The starting design is a 92-residue minibinder that lies against a largely helical face of bacterioferritin, a bacterial iron-storage protein.

Target sequence: MNRRVDPRTLGWLNRALSHEMCAVQQYLAQSVLARLWGDEALSRELHQECVEELSHAARLMERLILEGVAPGAGTLPPARLGREVPALLEADRALEINAVRLYEAALAHARKVGDTAAERLFAQLLEEEAEHVRELDRIGSPGTEDGHG

Starting design: DEETKKLAQLVIDLLKFALKQFGDEDNEEHRKLLIKLYKKAKKSGDENVLDVAIIALVRAFSGNPPDEDEFKDLFLNIFGFSEDEVDSVFSN

Predicted structure:
Amino acid sequence: MNRRVDPRTLGWLNRALSHEMCAVQQYLAQSVLARLWGDEALSRELHQECVEELSHAARLMERLILEGVAPGAGTLPPARLGREVPALLEADRALEINAVRLYEAALAHARKVGDTAAERLFAQLLEEEAEHVRELDRIGSPGTEDGHG
Amino acid sequence: DEETKKLAQLVIDLLKFALKQFGDEDNEEHRKLLIKLYKKAKKSGDENVLDVAIIALVRAFSGNPPDEDEFKDLFLNIFGFSEDEVDSVFSN
Repeated sequence: MNRRVDPRTLGWLNRALSHEMCAVQQYLAQSVLARLWGDEALSRELHQECVEELSHAARLMERLILEGVAPGAGTLPPARLGREVPALLEADRALEINAVRLYEAALAHARKVGDTAAERLFAQLLEEEAEHVRELDRIGSPGTEDGHG
Repeated sequence: DEETKKLAQLVIDLLKFALKQFGDEDNEEHRKLLIKLYKKAKKSGDENVLDVAIIALVRAFSGNPPDEDEFKDLFLNIFGFSEDEVDSVFSN
């Protein structure tokens, strides 16, 4: 009997891939913008976030391929860049909070249907995105001398 | 340098995968761009090549593949690359 993944789990995987590709695009564009502003430290941090989100996308694509589904992100919303650092960080925080909410819902579904492989994947991605939110909160926190010169 | 090597390997792996997925449709211009980026990414770890490849991958998997001229414009006019940087990435 061929085991088939729950169709809603495929839906969560596709939505997650769309989110991660949007994040990749946003962080890369922001890293270039920060470099143009002359803020090399922020540029490197944003580029590192881009790389992490790209690895998330790759893990999601691998799972879709294992289920016999061609990966596709669909139409992506435009990147949100921000005219200045606070607006940029606010856009990033919103992006990452949406990721946390997405992965919380995906994880809850994976548990409900007993898909342990999806459960492990979504739990790992959730923890990584929650760490991104904490990291952004540290960067944007008033009174952090090293966060914003 | 170790982080740059990890990024390059991730990008190269994703470019290989994209080339398998987009191998046969009316995407010939897109495929030519991905092949060019794959070859340049393998030849050098240049961050500009890797960054262009990342966006090309995003566009490919979102169903909005660019042609090379559109891509040059994007990197010159939106991402603020110099003409020399664009030439370095998109030359054969």

Every structure and outcome described here comes from a model's prediction, and none has been measured in an experiment.

From the binder's first helix, Leu7, Leu10, Leu14 and Phe17 form a nonpolar stripe that runs along the target from Val51, past Leu54 and Met61, to Ile65 and Pro71. From the third helix, Ile54, Ile55, Val58 and Phe61 cover a neighboring target patch that includes Met21, Val24, Gln25, Leu28 and Cys50. Binder Glu47 and Asp51 hydrogen-bond to target His47, and the backbone of binder Phe61 bonds to that of target Ala73. Binder Ser62 meets target Leu76, and binder Phe79, on the fourth helix, rests on target Ala29 and Val32.

Substitutions are always in the binder. Each design is made from and compared with the reference, the best design so far, which at first is the starting sequence.

L10H is strongly disfavored by the calculation. Binder Leu10 lies against target Leu54 and Ser55, and with histidine there the model cannot place the binder reliably. A polar ring is probably a poor substitute for leucine within the nonpolar stripe.

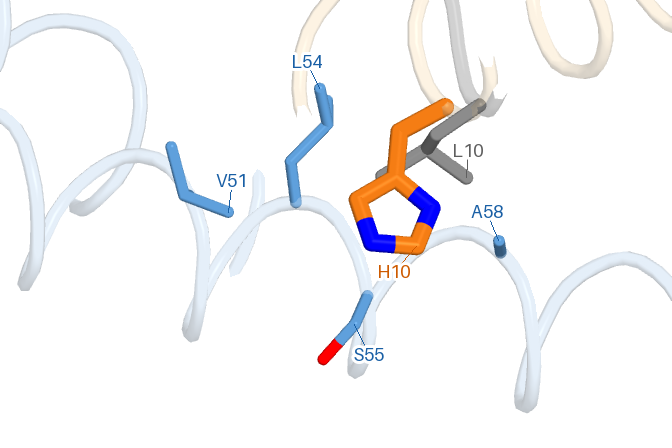
L10H near target Val51, Leu54, Ser55 and Ala58, with the old side chain in gray, the new one in orange and target residues in blue. Dashes in these pictures mark polar contacts in a single prediction; only those that persist from model to model count as bonds in the text.

I54M+F81M is predicted to destabilize the complex. Binder Met54 reaches the same target residues as the isoleucine did, Leu28, Cys50 and Leu54, while loop position 81 loses a marginal contact with target Arg35. Flexible methionine may fill the patch less snugly than a branched side chain, but the two substitutions cannot be separated.

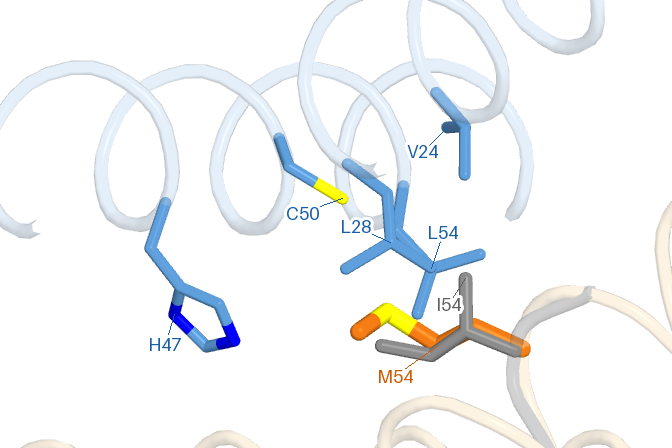
I54M with target Val24, Leu28, His47, Cys50 and Leu54.

The calculation strongly disfavors L7N+D51E. Binder Asn7 still touches target Val51, though it offers a polar amide to a nonpolar partner. Binder Glu51 stays against target Leu28 and trades the hydrogen bond to target His47 for a salt bridge with target Arg35. Either change could be costly, and the new salt bridge does not rescue the pair.

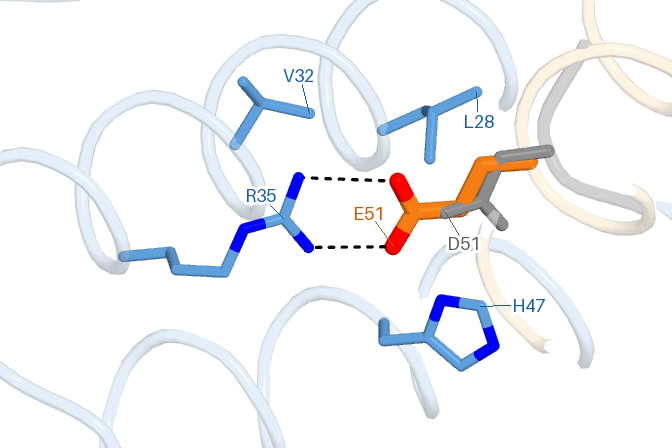
D51E with target Leu28, Val32, Arg35 and His47.

F17W+Q21I+D51R is predicted to destabilize the complex greatly. No dependable binding arrangement emerges, so the new contacts are unknown. Tryptophan adds bulk where binder Phe17 meets target Met61, Ile65 and Pro71, and isoleucine replaces a glutamine that only grazes target Ala70 and Pro71. Arginine removes the acidic partner of target His47 and brings positive charge near target Arg35, a plausible but unproven source of trouble.

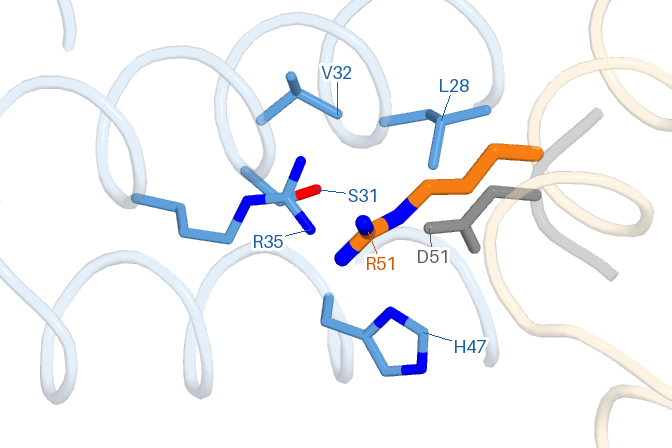
D51R with target Leu28, Ser31, Val32, Arg35 and His47.

I54R+I55T+F61L is also heavily disfavored, and the binder's position becomes uncertain. The design puts a charge where binder Ile54 meets target Leu28, Cys50 and Leu54, and a smaller, polar residue where binder Ile55 meets target Gln25 and Leu28. It also removes the binder ring that covers target Met21 and Met61. The combined loss of nonpolar packing is the likely cause.

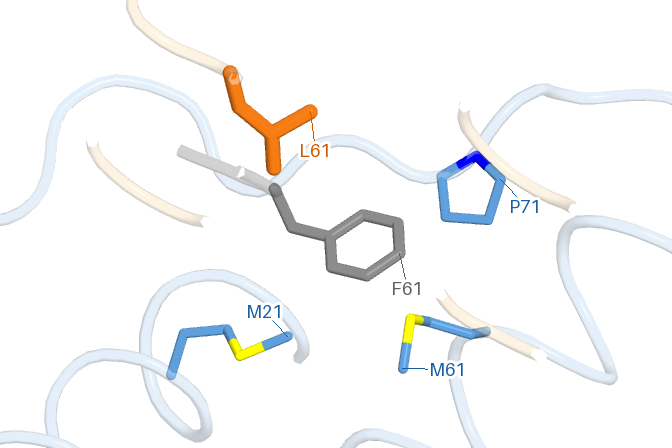
F61L, with the variant laid onto the earlier design's pose, beside target Met21, Met61 and Pro71.

For L10Y+F81L, the predicted destabilization is large. Again the model finds no trustworthy placement. Binder Phe81 has only a slight contact with target Arg35 to lose, so suspicion falls on Tyr10. Together with the histidine result, this suggests that the space beside target Leu54 and Ser55 suits leucine better than a ring with a polar group.

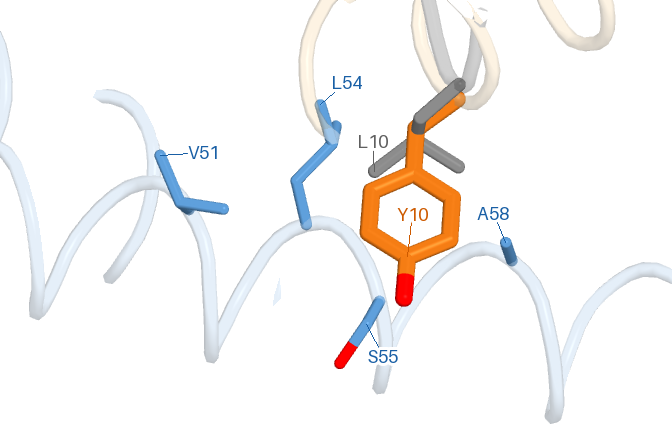
L10Y with target Val51, Leu54, Ser55 and Ala58.

V58M, on its own, is strongly disfavored by the calculation. Binder Val58 sits against target Met21, Val24 and Gln25, and methionine keeps the first two but loses Gln25. Both side chains are nonpolar, so the problem is probably shape, with the longer one fitting badly between closely set helices.

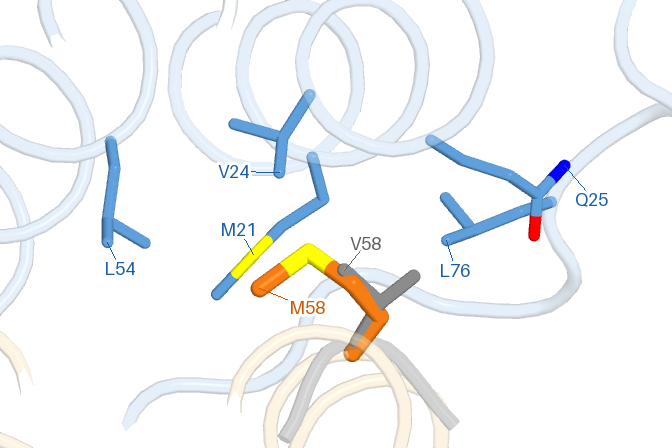
V58M with target Met21, Val24, Gln25, Leu54 and Leu76.

L10S+L14I+V58A is predicted to be severely destabilizing, and leaves the docking unresolved. Serine and alanine shrink two of the binder's packing residues. Isoleucine moves the branch point of binder Leu14, which lies on target Leu54, Ala58 and Met61. Empty space at the interface would explain the result, although no single substitution can be blamed.

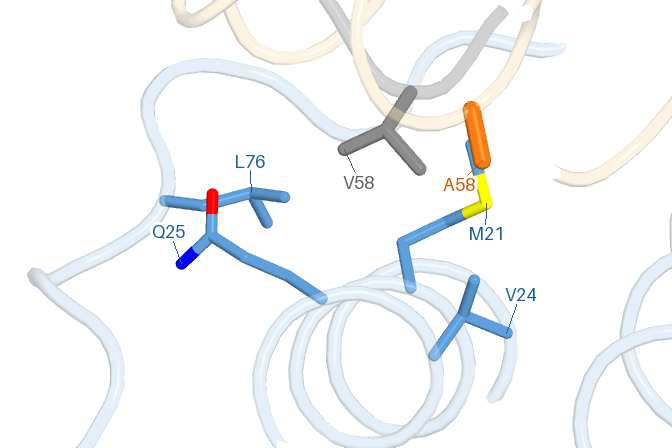
V58A with target Met21, Val24, Gln25 and Leu76.

F17Y+Q21Y is favored by the calculation and becomes the reference. Binder Tyr17 keeps target Met61 and Ile65, and exchanges target Pro71 for Glu62. At binder position 21, the glutamine's glancing contact gives way to a ring resting on target Ile65, Ala70 and Pro71. Covering this nonpolar corner, where a target helix runs into a loop, may supply the gain, but this design alone cannot assign the credit.

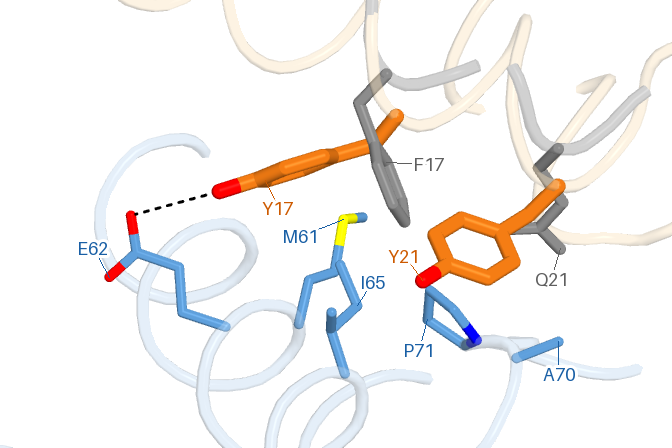
F17Y+Q21Y with target Met61, Glu62, Ile65, Ala70 and Pro71.

Y17M leaves the predicted stability about the same, and the reference keeps Tyr17. Binder Met17 holds target Met61 and Ile65 without reaching Glu62, and binder Leu14 loses touch with target Met61. Neither the ring at position 17 nor its contact with target Glu62 appears essential.

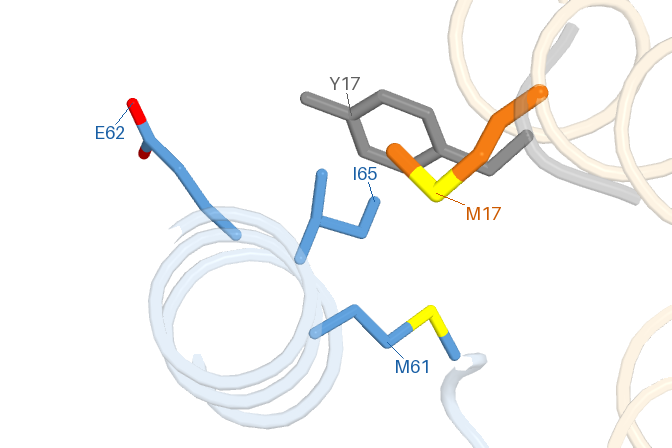
Y17M with target Met61, Glu62 and Ile65.

The calculation is essentially indifferent to L33V, which is not carried forward. Position 33 is on the binder's second helix, and neither leucine nor valine makes a lasting contact with the target from there.

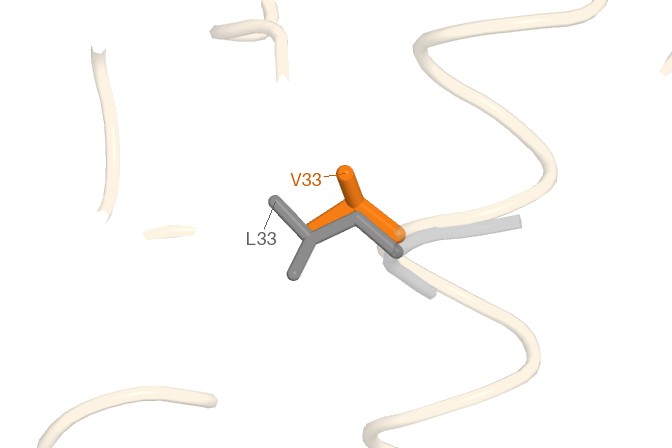
L33V, with no target residue close enough to be drawn.

Y21S is predicted to destabilize the complex. Where binder Tyr21 covers target Ile65, Ala70 and Pro71, serine only brushes Ile65 and Pro71. It is probably too short to span the corner, which supports a real contribution from the tyrosine in this reference.

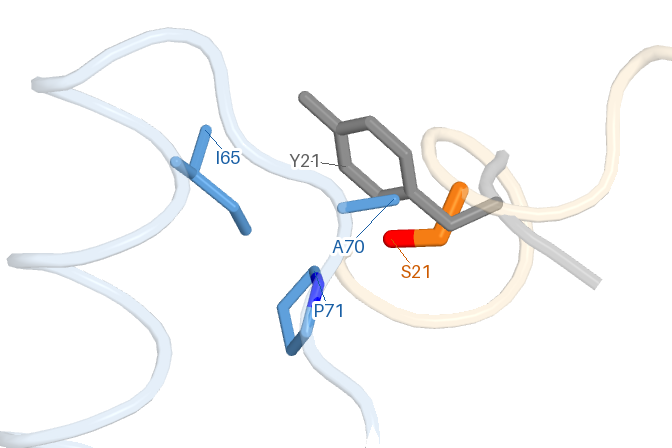
Y21S with target Ile65, Ala70 and Pro71.

G80A is predicted to stabilize the complex, and joins Tyr17 and Tyr21 in the reference. Binder Gly80, in the loop after the fourth helix, has no persistent target contact, whereas the alanine methyl group reaches target Leu36. The gain likely comes from this small extension of the nonpolar interface, perhaps helped by a less flexible loop.

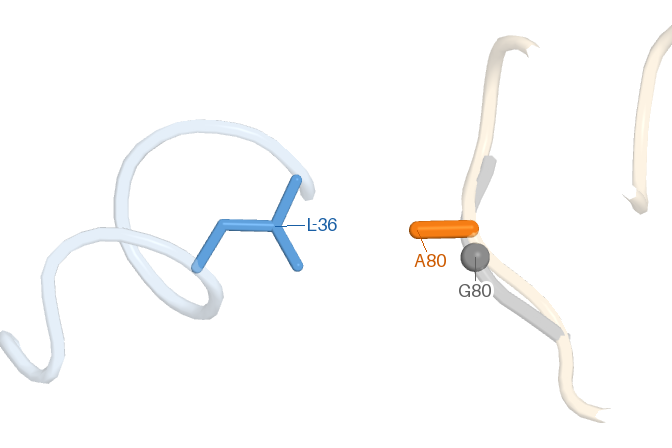
G80A with target Leu36.

Y21Q, a return to the starting residue, is strongly disfavored by the calculation. The ring's packing against target Ile65, Ala70 and Pro71 dwindles to a faint contact with Ala70. Binder Glu47 gains packing against target His47, which evidently does not compensate. In this setting, glutamine seems to leave the corner largely uncovered.

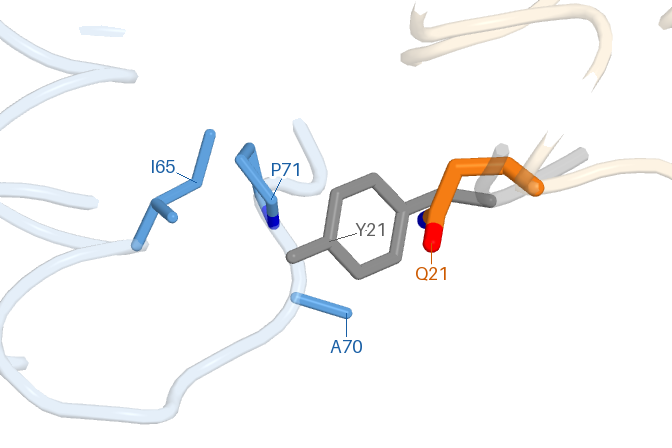
Y21Q with target Ile65, Ala70 and Pro71.

The calculation favors Y17I+I55L+L76M, and all three substitutions pass into the reference. Binder Tyr17, which by now contacts only target Ile65, gives way to an isoleucine with the same partner. Binder position 55 shifts its contact from target Leu28 to Gln25, and binder position 76, on the fourth helix, makes no steady target contact as either residue. These contacts do not clearly explain the gain, which belongs to the set as a whole.

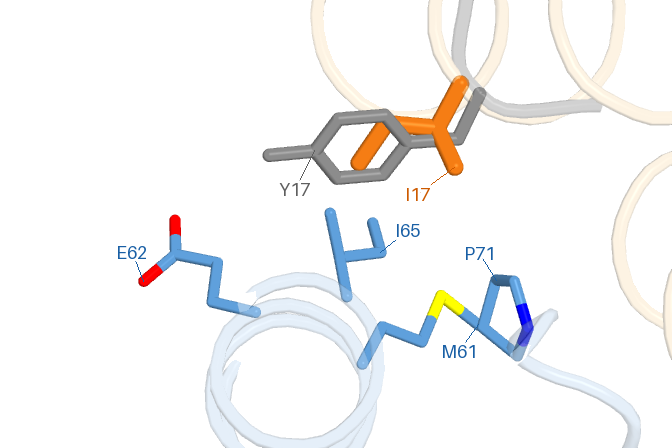
Y17I with target Met61, Glu62, Ile65 and Pro71.

S62L is predicted to destabilize the complex substantially. Binder Ser62 touches target Leu76, and leucine adds target Ser18 and Met21. Elsewhere, however, binder Phe79 loses a backbone hydrogen bond to target Arg35. The larger side chain may act as a wedge that shifts the binder, so that added local contact costs fit farther away.

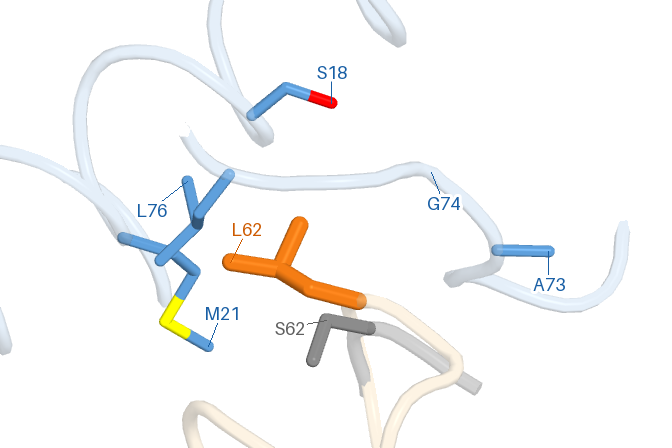
S62L with target Ser18, Met21, Ala73, Gly74 and Leu76.

Y21Q, now in the reference containing Ile17, Leu55 and Met76, is neither favored nor disfavored to any clear degree, and Tyr21 stays. Glutamine gives up target Ile65, but this time it settles against target Ala70 and hydrogen-bonds to the backbone of target Pro71. Binder Leu55 loses its contact with target Gln25. The new hydrogen bond may offset the missing ring, which would explain why a substitution that was costly earlier is tolerated among different neighbors.

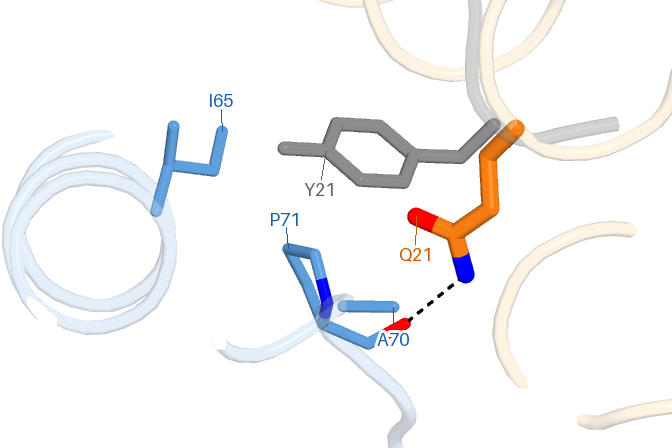
Y21Q in the Ile17 background, with target Ile65, Ala70 and Pro71.

The best design overall is therefore the start plus F17I+Q21Y+I55L+L76M+G80A. The calculation strongly favors it over the starting design and models its interface with confidence.

Final design: DEETKKLAQLVIDLLKIALKYFGDEDNEEHRKLLIKLYKKAKKSGDENVLDVAILALVRAFSGNPPDEDEFKDLFMNIFAFSEDEVDSVFSN

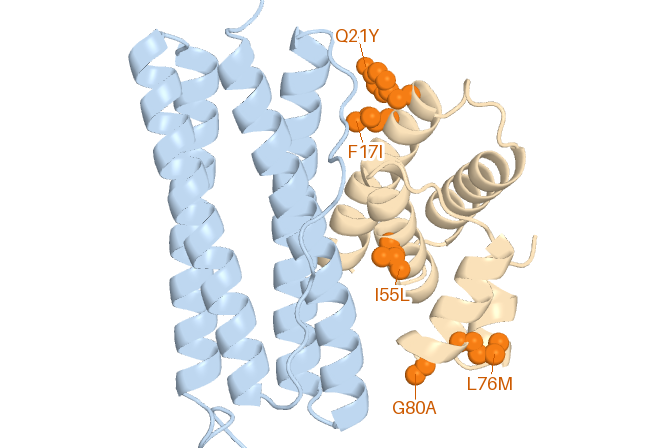
The whole final complex, with the target in pale blue, the binder in pale orange and side chains that differ from the start as orange spheres.

Against this target, the predictions favor a well-fitted nonpolar core. On the binder's first helix, that means leucines at 7, 10 and 14 along the target surface from Val51 to Met61. On the third, it means Ile54 against target Leu28, Cys50 and Leu54, compact Val58 against target Val24 and Gln25, and Phe61 over target Met21 and Met61. Binder Asp51 supplies a hydrogen bond to target His47. The evidence is most direct for Leu10 and Val58, since the other positions change only in combinations.

At the edges, the predictions favor a binder residue 21 that engages target Ala70 and Pro71, with tyrosine the most consistent choice and glutamine adequate only where it also bonds to the target backbone. Binder position 17 accepts several largely nonpolar side chains against target Ile65, and position 55 accepts isoleucine or leucine. Binder Phe79 and Ala80 extend the packing to target Val32 and Leu36, and position 62 does better with small serine. The predictions argue against polar or charged groups in the nonpolar core, shrinking its side chains, and extra bulk at binder positions 58 and 62, even when that bulk touches more of the target.